# Designing a minibinder for palmitoyl-protein thioesterase 1 from Glossina

Target sequence: MLLKILNCFFWIFFWNTYTDAAKYPVVLWHGMGDTCCFPFSLGSITNLLETELNNTYVKSLEIGGNIVTDYESGFFMHPNKQVEYVCQELAKDKKLSEGYNAIGFSQGGQFLRAVAQRCPQPPMKVLISLGGQHQGVFGLPKCPSLKLHTCEYIRRLLNYAAYEEWAQQVSVQATYWHDPFQEYKYKAHSTFLADINNEVFSNGLYVDNLKKLDKNGR

Starting binder sequence: DDDWERFVIVFPVDPFDPDYRRRAENINVDVWVNNDDDDDDVEVRTFKYIKGGYLVIIIEVRR

Predicted starting complex, target first:
């Protein structure tokens, strides 16, 4: 009984998505140190979703149109440029023209939020953010299980000078750095997160495009 | 049309990581909806659990 119930939860997405014919396409955006299309990452999730969702279109975002650029952009391409690129890519995709749902992983969560706030067409119907840093990060960000030279460089940069203009321009993670003891610096120097959170000034378009639901879904 | 749209997301977890349960259970799930498509009646339910080496996250949305 218990194992069968838990096994049913593991397979619930299969049966429920099968009986619910494809509703909206799904757009995925990965976290730092990942890419759209590794067989063991979002590529595996994309294939699973398409199989289980009965022809639901699943688009895993790839910055720059190749795996190397996509990986490096998660560290070094300013989020405003990444969001602009994605806005253009989503607008060109006719399969998304009636709307889409989005799932963001880690920094992909707040990046997709910015997409919805800045780019009302095609309409993002639902955003699901898993581990998104919507309030920013502070302290030493954990590198992935792999020791990557780029990750260690970014950690040193953030600990030294996250709010400096040059750091904001070269480090994606500096743009959503949020030191709770330096709120003034954050609001004055953040080139991304403070803007999309309406912490520099309230942007009516951002508020009109997207509503956050509370913990009870209200 | 209907009452609930369901999203089921399944991740393998590393059982050799001694903190995998705590880290998996502490993953924040935040949900946002498009203001243009609805009035104030949108509801969301989130279920999150670990079983058999997998993190299962179920998000249900009703418009």
């Amino acid at each position: 009984m218990l194992l069968k119930i838990l096994n049913c939860f593991f397979w619930i997405f299969f049966w429920n998505t099968y009986t619910d014919a494809a509703k909206y396409p799904v757009v995925l955006w990965h976290g730092m140190g990942d890419t759209c299309c590794f067989p063991f990452s979002l590529g595996s999730i994309t294939n699973l979703l398409e199989t289980e969702l009965n022809n639901t279109y699943v688009k895993s975002l790839e910055i720059g149109g190749n795996i190397v650029t996509d990986y490096e952009s998660g560290f070094f391409m300013h989020p405003n440029k990444q969001v602009e690129y994605v806005c253009q890519e989503l607008a060109k995709d006719k399969k998304l023209s009636e709307g889409y749902n989005a799932i963001g992983f880690s920094q992909g969560g707040q990046f997709l939020r910015a997409v919805a706030q800045r780019c009302p067409q095609p309409p993002m119907k639902v955003l699901i953010s898993l581990g998104g840093q919507h309030q920013g990060v502070f302290g030493l960000p954990k590198c992935p299980s792999l020791k990557l030279h780029t990750c260690e460089y970014i950690r040193r940069l953030l600990n030294y000078a996250a709010y400096e203009e040059w750091a904001q321009q070269v480090s994606v993670q500096a743009t959503y750095w949020h030191d709770p003891f330096q709120e003034y610096k954050y609001k004055a120097h953040s080139t991304f997160l403070a803007d999309i959170n309406n912490e520099v000034f309230s942007n009516g378009l951002y508020v009109d495009n997207l509503k956050k639901l509370d913990k009870n879904g209200r | 049309d209907d009452d609930w749209e369901r999203f089921v997301i399944v991740f393998p977890v590393d059982p050799f990581d001694p903190d995998y349960r705590r880290r998996a259970e502490n993953i924040n799930v935040d949900v946002w909806v498009n203001n243009d498509d609805d009035d104030d009646d949108v509801e969301v339910r989130t279920f999150k659990y670990i079983k058999g080496g997998y993190l299962v996250i179920i998000i249900e949305v009703r418009r």

All structures and binding effects described here are predicted by computation, not measured.

## E5V/V31Q/E43N

The starting binder is our first reference. Its Glu5 grazes target Lys23 and Asn101, Val31 grazes Val126 and Leu127, and Glu43 makes no lasting contact. Is E5V/V31Q/E43N deleterious to predicted binding?

Result: Yes, it is predicted to be severely deleterious. The mutant finds no reliable binding position, so its contacts cannot tell us which replacement is responsible.

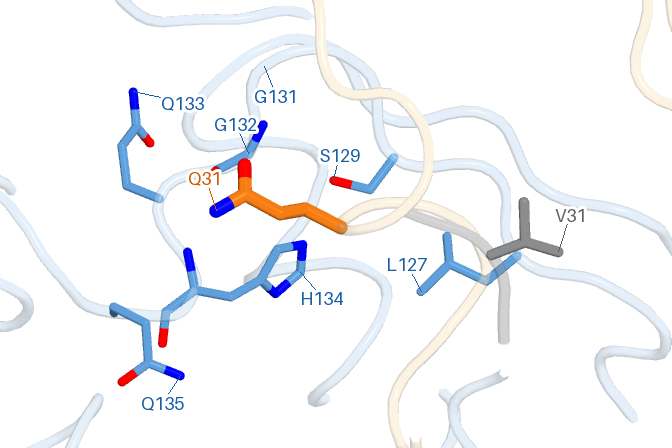
V31Q, overlaid on the reference pose near target Leu127 and Ser129, with the old side chain gray, the new one orange and target residues blue. In every panel, a dashed line is a polar contact in that particular model; the text goes by what most predictions agree on, which may be fewer bonds.

## W4F/E5D/D30A

Binder Trp4 has no steady partner, Glu5 brushes target Lys23 and Asn101, and Asp30 shares a backbone hydrogen bond with Ser129. If you tried W4F/E5D/D30A, what would you anticipate?

Result: A steep predicted decline. The binder shifts, Phe4 remains unengaged, and Asp5 only brushes target Ala21. Ala30 keeps the backbone bond, so shortening Glu5 or losing the Asp30 charge may matter instead.

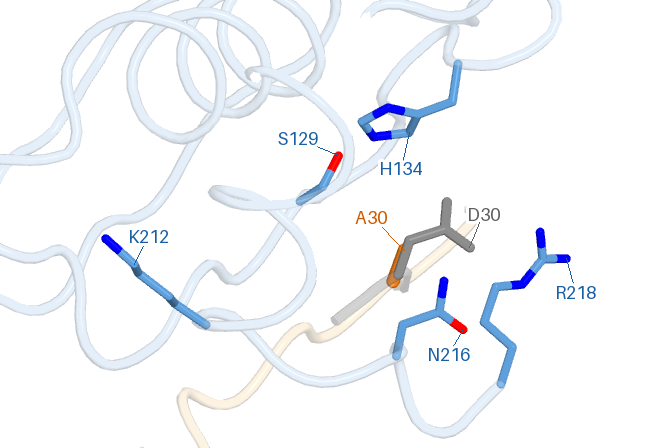
D30A with target Ser129 and His134.

## I9V/Y20Q/D38P

Binder Ile9 packs against target Ile103 and Leu130, while Tyr20 and Asp38 make no stable contacts. Would I9V/Y20Q/D38P be predicted to bind more weakly than the reference, or more strongly?

Result: More strongly, by prediction, and this mutant becomes the reference. Val9 keeps only Leu130, Gln20 and Pro38 stay unengaged, and binder Phe7 gains target Phe14. Proline might stiffen its loop, but the contacts do not clearly explain the gain.

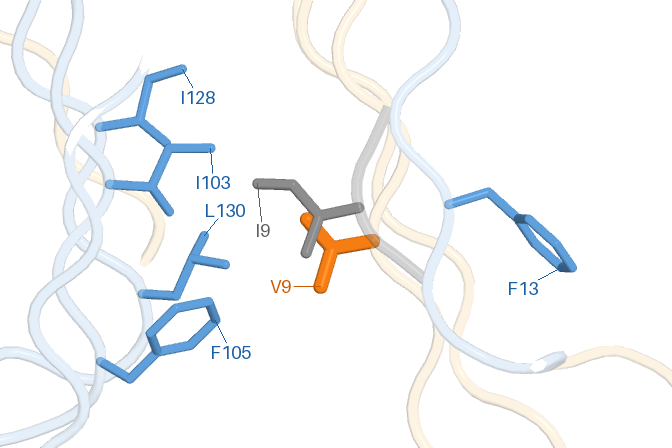
I9V with target Ile103, Ile128 and Leu130.

## R6Q/V31I

In the new reference, binder Arg6 rests on target Trp15, and Val31 skims Val126, Leu127 and Leu213. Does R6Q/V31I harm modelled binding?

Result: No, it is predicted to be neutral, and the reference stands. In a shifted pose, Gln6 loses Trp15 and binder Phe7 loses Phe14, while Ile31 forms a backbone hydrogen bond with target Leu213. Isoleucine, like valine, is branched and suits a strand, which may explain the tolerance.

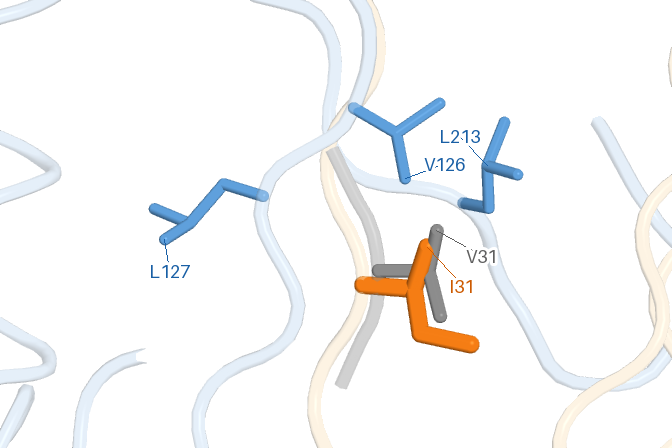
V31I with target Val126, Leu127 and Leu213.

## E5V/V8I/V61L

Binder Glu5 now hydrogen-bonds to target Asn101, Val8 lies against Trp15, and Val61 has no regular contact. What would you expect from E5V/V8I/V61L?

Result: A large drop in predicted binding. Val5 packs on target Ala21, and Ile8 packs and backbone-bonds with Phe13; Leu61 stays unengaged. Binder Phe7 loses Asn101, Phe11 loses Leu130, and Arg63 loses Lys125. Valine cannot replace glutamate's side-chain hydrogen bond, which may help position the first strand.

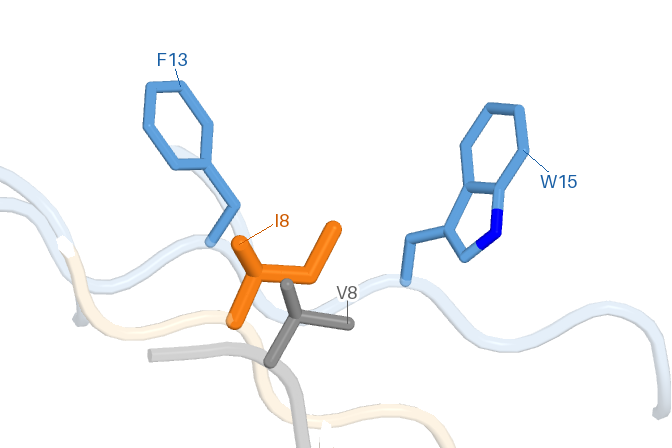
V8I with target Phe13 and Trp15.

## E5A/F7Y/V29A

Binder Glu5 bonds to target Asn101, Phe7 packs against Phe14, Asn101 and Ile128, and Val29 meets Leu130. Is E5A/F7Y/V29A expected to bind more weakly or more strongly?

Result: Far more weakly, the prediction suggests, and no dependable pose emerges. The alanines remove a hydrogen-bonding group and hydrophobic bulk, while tyrosine brings a hydroxyl to a largely nonpolar patch. Any of these could contribute.

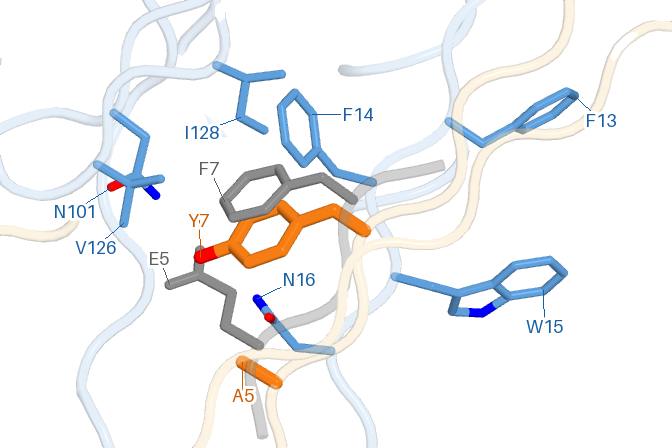
F7Y and E5A with target Phe14, Asn101 and Ile128.

## V31W/W32E/N35E

Binder Val31 lightly touches target Val126, Leu127 and Leu213, and Asn35 grazes Lys211. Trp32 packs against Arg113, Leu127 and His134 and backbone-bonds to Leu127. Is V31W/W32E/N35E deleterious?

Result: Yes, the predicted damage is severe, with no trustworthy pose. Glutamate probably cannot replace the broad packing surface of Trp32, even near an arginine, and tryptophan may crowd position 31.

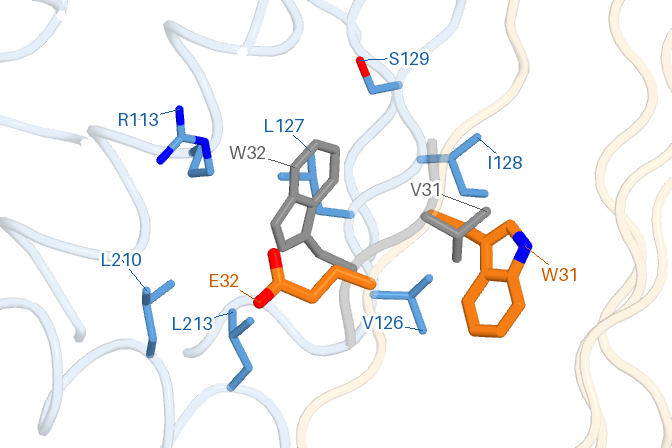
W32E and V31W with target Arg113, Val126, Leu127 and Leu213.

## F11I/I59V

Binder Phe11 sits against target Phe105 and Leu130, and Ile59 against Ile128. If you made F11I/I59V, what would you anticipate?

Result: Essentially no predicted change, so the reference stays. Ile11 only grazes Leu130, while Val59 still reaches Ile128. Both positions remain hydrophobic, and their extra bulk seems dispensable.

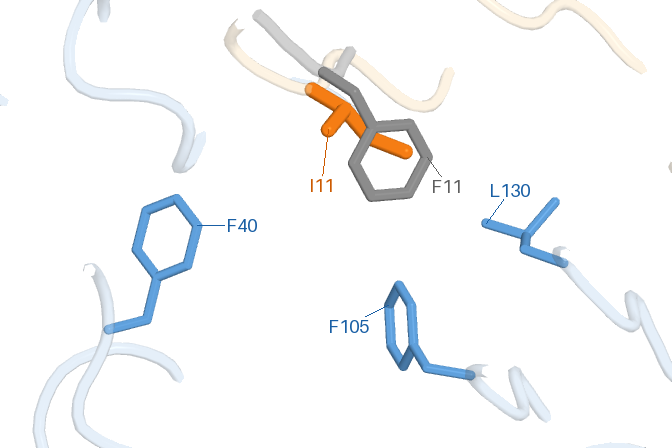
F11I with target Phe40, Phe105 and Leu130.

## N34R/I59V

Binder Asn34 hydrogen-bonds to the backbones of target Met124 and Lys125 and packs on Lys125. Ile59 contacts Ile128. Would N34R/I59V weaken computed binding or strengthen it?

Result: It is predicted to strengthen it, giving a new reference. Arg34 loses Met124 but keeps the Lys125 backbone bond and packs against Pro123, Lys125 and Lys212. Val59 retains Ile128, and binder Gln20 and Ile27 gain target Pro39 and Phe38, respectively. Arginine's long chain may add enough packing to outweigh repulsion from the lysines. I59V also appeared in the preceding neutral mutant, which points toward N34R without isolating it.

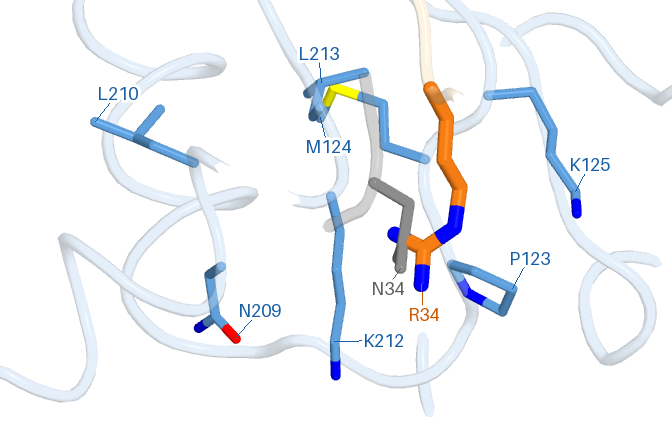
N34R with target Pro123, Lys125 and Lys212.

## E5R/R6K/V33P

Binder Glu5 bonds to target Asn101, Arg6 now lacks a steady partner, and Val33 makes a backbone hydrogen bond with Asp214. Does E5R/R6K/V33P hurt modelled binding?

Result: Yes, it is predicted to hurt. The pose moves: Arg5 forms a salt bridge with target Asp214, and Pro33 packs on Leu213 and Asp214 without the backbone bond. Binder Val9 loses Leu130, and Arg34 loses its Lys125 backbone bond. Proline lacks an amide hydrogen and plausibly disrupts strand pairing.

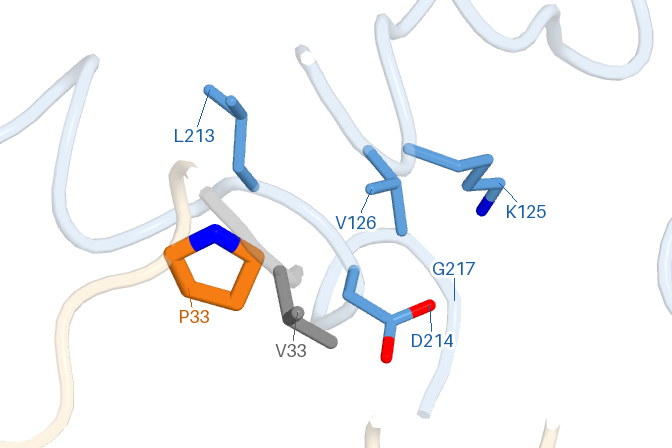
V33P with target Leu213 and Asp214.

## F11I/I57V

Binder Phe11 now contacts target Phe38, Phe40, Phe105 and Leu130, and Ile57 also meets Leu130. What outcome would you expect for F11I/I57V?

Result: About the same predicted binding, and neither replacement is kept. Ile11 merely brushes Phe105 and Leu130, while Val57 holds Leu130. The shifted binder loses the Glu5 bond to Asn101, but its Val44 and Thr46 gain backbone bonds to target Gly217 and Lys215, perhaps compensating.

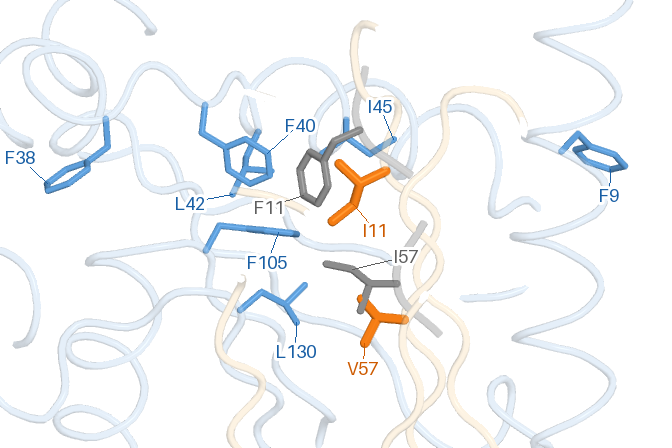
F11I and I57V with target Phe38, Phe40, Phe105 and Leu130.

## R6V/V10Y/V31F

Binder Arg6 is unengaged, Val10 skims target Phe10, and Val31 backbone-bonds to Asn216. Would R6V/V10Y/V31F be predicted to bind more weakly or more strongly?

Result: Much more weakly, the prediction says. Val6 packs on target Trp11, Tyr10 grazes Ile12, and Phe31 lies against Asn216 without the backbone bond. The binder moves, losing its contacts from Glu5 to Asn101, Phe11 to Phe40 and Gln20 to Pro39. As with tryptophan, a ring may be too bulky at position 31.

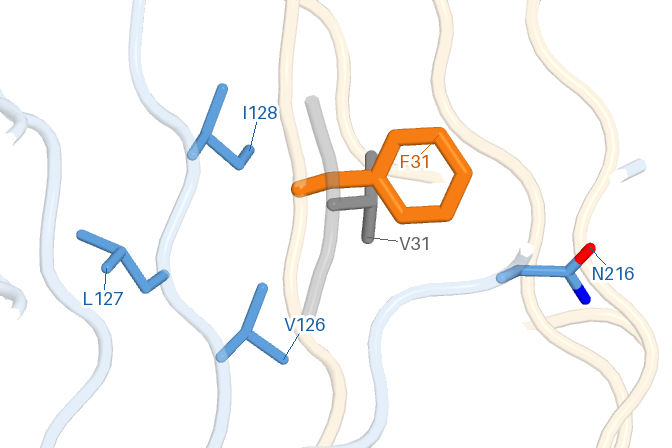
V31F with target Val126, Leu127, Ile128 and Asn216.

## R23W/Y54W/I57R

Binder Arg23 lightly touches target Cys37 and Pro39, Tyr54 has no stable contact, and Ile57 packs on Leu130. Is R23W/Y54W/I57R deleterious?

Result: Yes, heavily so in the prediction. The pose changes, Trp23 only grazes target Ile5, and neither Trp54 nor Arg57 finds a partner. Binder Glu5 and Phe7 both lose Asn101. Since valine was tolerated at 57, placing a charge beside hydrophobic Leu130 is a plausible cause.

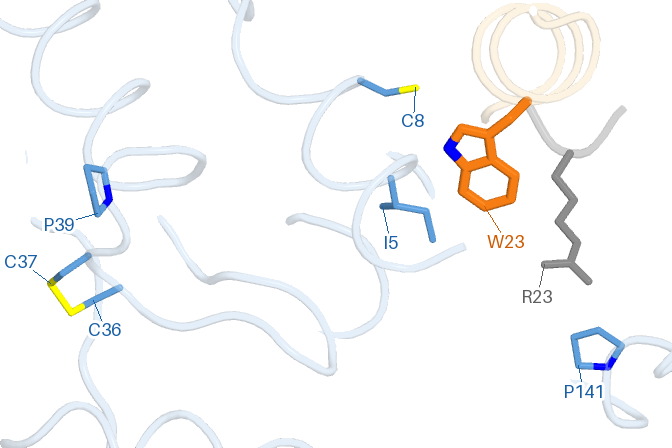
R23W with target Ile5, Cys37 and Pro39.

## V9I/R23A

Binder Val9 contacts target Leu130, and Arg23 brushes Cys37 and Pro39. If you tried V9I/R23A, what would you anticipate?

Result: No appreciable predicted change, so the reference remains. Ile9 reaches Ile103, Ile128 and Leu130, while Ala23 is unengaged. Binder Gln20, Ile27 and Asp36 lose target Pro39, Phe38 and Lys125, respectively, perhaps offsetting the added packing. Either branched residue appears acceptable at 9.

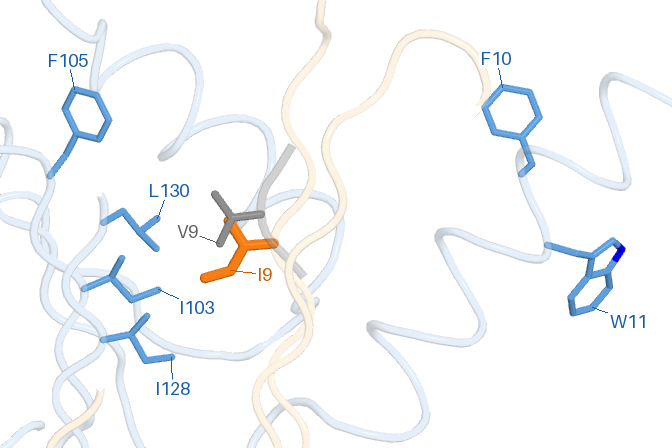
V9I with target Ile103, Ile128 and Leu130.

## E5Q/R6F/V29F

Binder Glu5 bonds to target Asn101, Arg6 has no lasting contact, and Val29 packs against Leu130. Is E5Q/R6F/V29F expected to bind more weakly or more strongly?

Result: Far more weakly, as computed. Gln5 and Phe6 find no steady partners. Phe29 keeps Leu130, but the binder shifts and loses contacts with target Phe38, Pro39 and Phe40. The larger ring may push it away, or the loss of the Glu5 charge may matter.

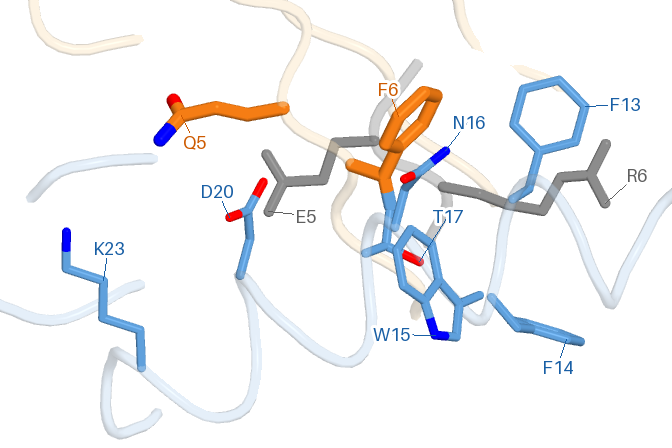
R6F and E5Q with target Trp15, Asn16 and Lys23.

## F11Y/R23Q

Binder Phe11 packs against target Phe38, Phe40, Phe105 and Leu130, and Arg23 skims Cys37 and Pro39. Is F11Y/R23Q harmful to modelled binding?

Result: Yes, predicted binding falls. In an altered pose, Tyr11 keeps only Phe105 and Leu130, Gln23 is unengaged, and binder Asp36 and Arg63 lose target Lys125. Earlier mutants tolerated isoleucine at 11 and alanine at 23, so tyrosine's hydroxyl may fit poorly in this nonpolar cluster.

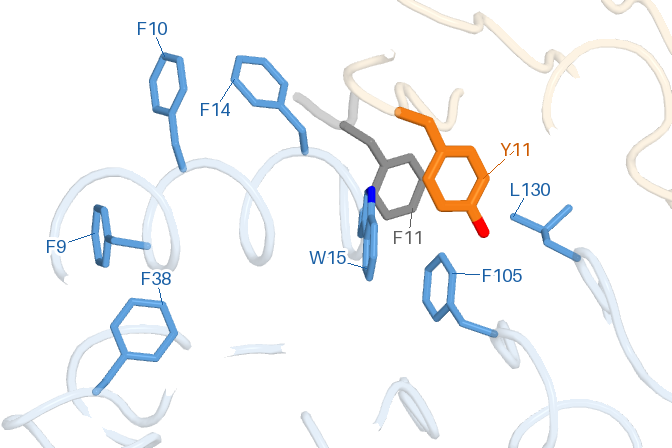
F11Y with target Phe38, Phe105 and Leu130.

## The final design

The best design carries I9V/Y20Q/D38P/N34R/I59V. It is predicted to bind far better than the starting binder, and its modelled interface is a confident one.

Final binder sequence: DDDWERFVVVFPVDPFDPDQRRRAENINVDVWVRNDDPDDDVEVRTFKYIKGGYLVIIVEVRR

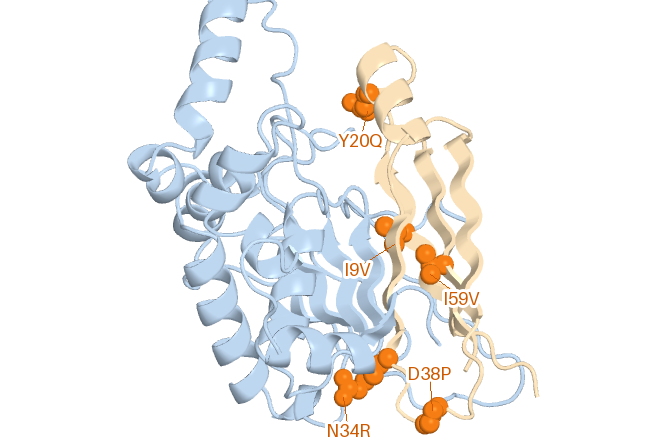
The final complex, with the target pale blue, the binder pale orange and side chains that differ from the start as orange spheres.

## What does this target want from a binder?

The predictions favor backbone pairing by binder residues 28 to 35, with target Lys125, Leu127, Ser129 and Gly131 on one side and Lys212, Asp214 and Asn216 on the other. Along this stretch they favor valine at 29 and 33, valine or isoleucine at 31, and Trp32 packed against target Arg113, Leu127 and His134. Arg34 adds packing, while Asp30 and Asp36 form salt bridges with target Lys215 and Lys125.

They also favor nonpolar side chains over target Phe105, Ile128 and Leu130: phenylalanine at binder position 7, phenylalanine or isoleucine at 11, and valine or isoleucine at 9, 57 and 59. Binder Ile27 and Gln20 extend the interface to target Phe38 and Pro39. Glu5 looks worth keeping, since every mutant replacing it fares worse, although its Asn101 bond is lost in one neutral mutant.

The predictions disfavor proline at 33, aromatic rings at 29 or 31, tyrosine at 7 or 11, and charges at 32 or 57. Because every mutant combines replacements, each of these preferences remains an inference.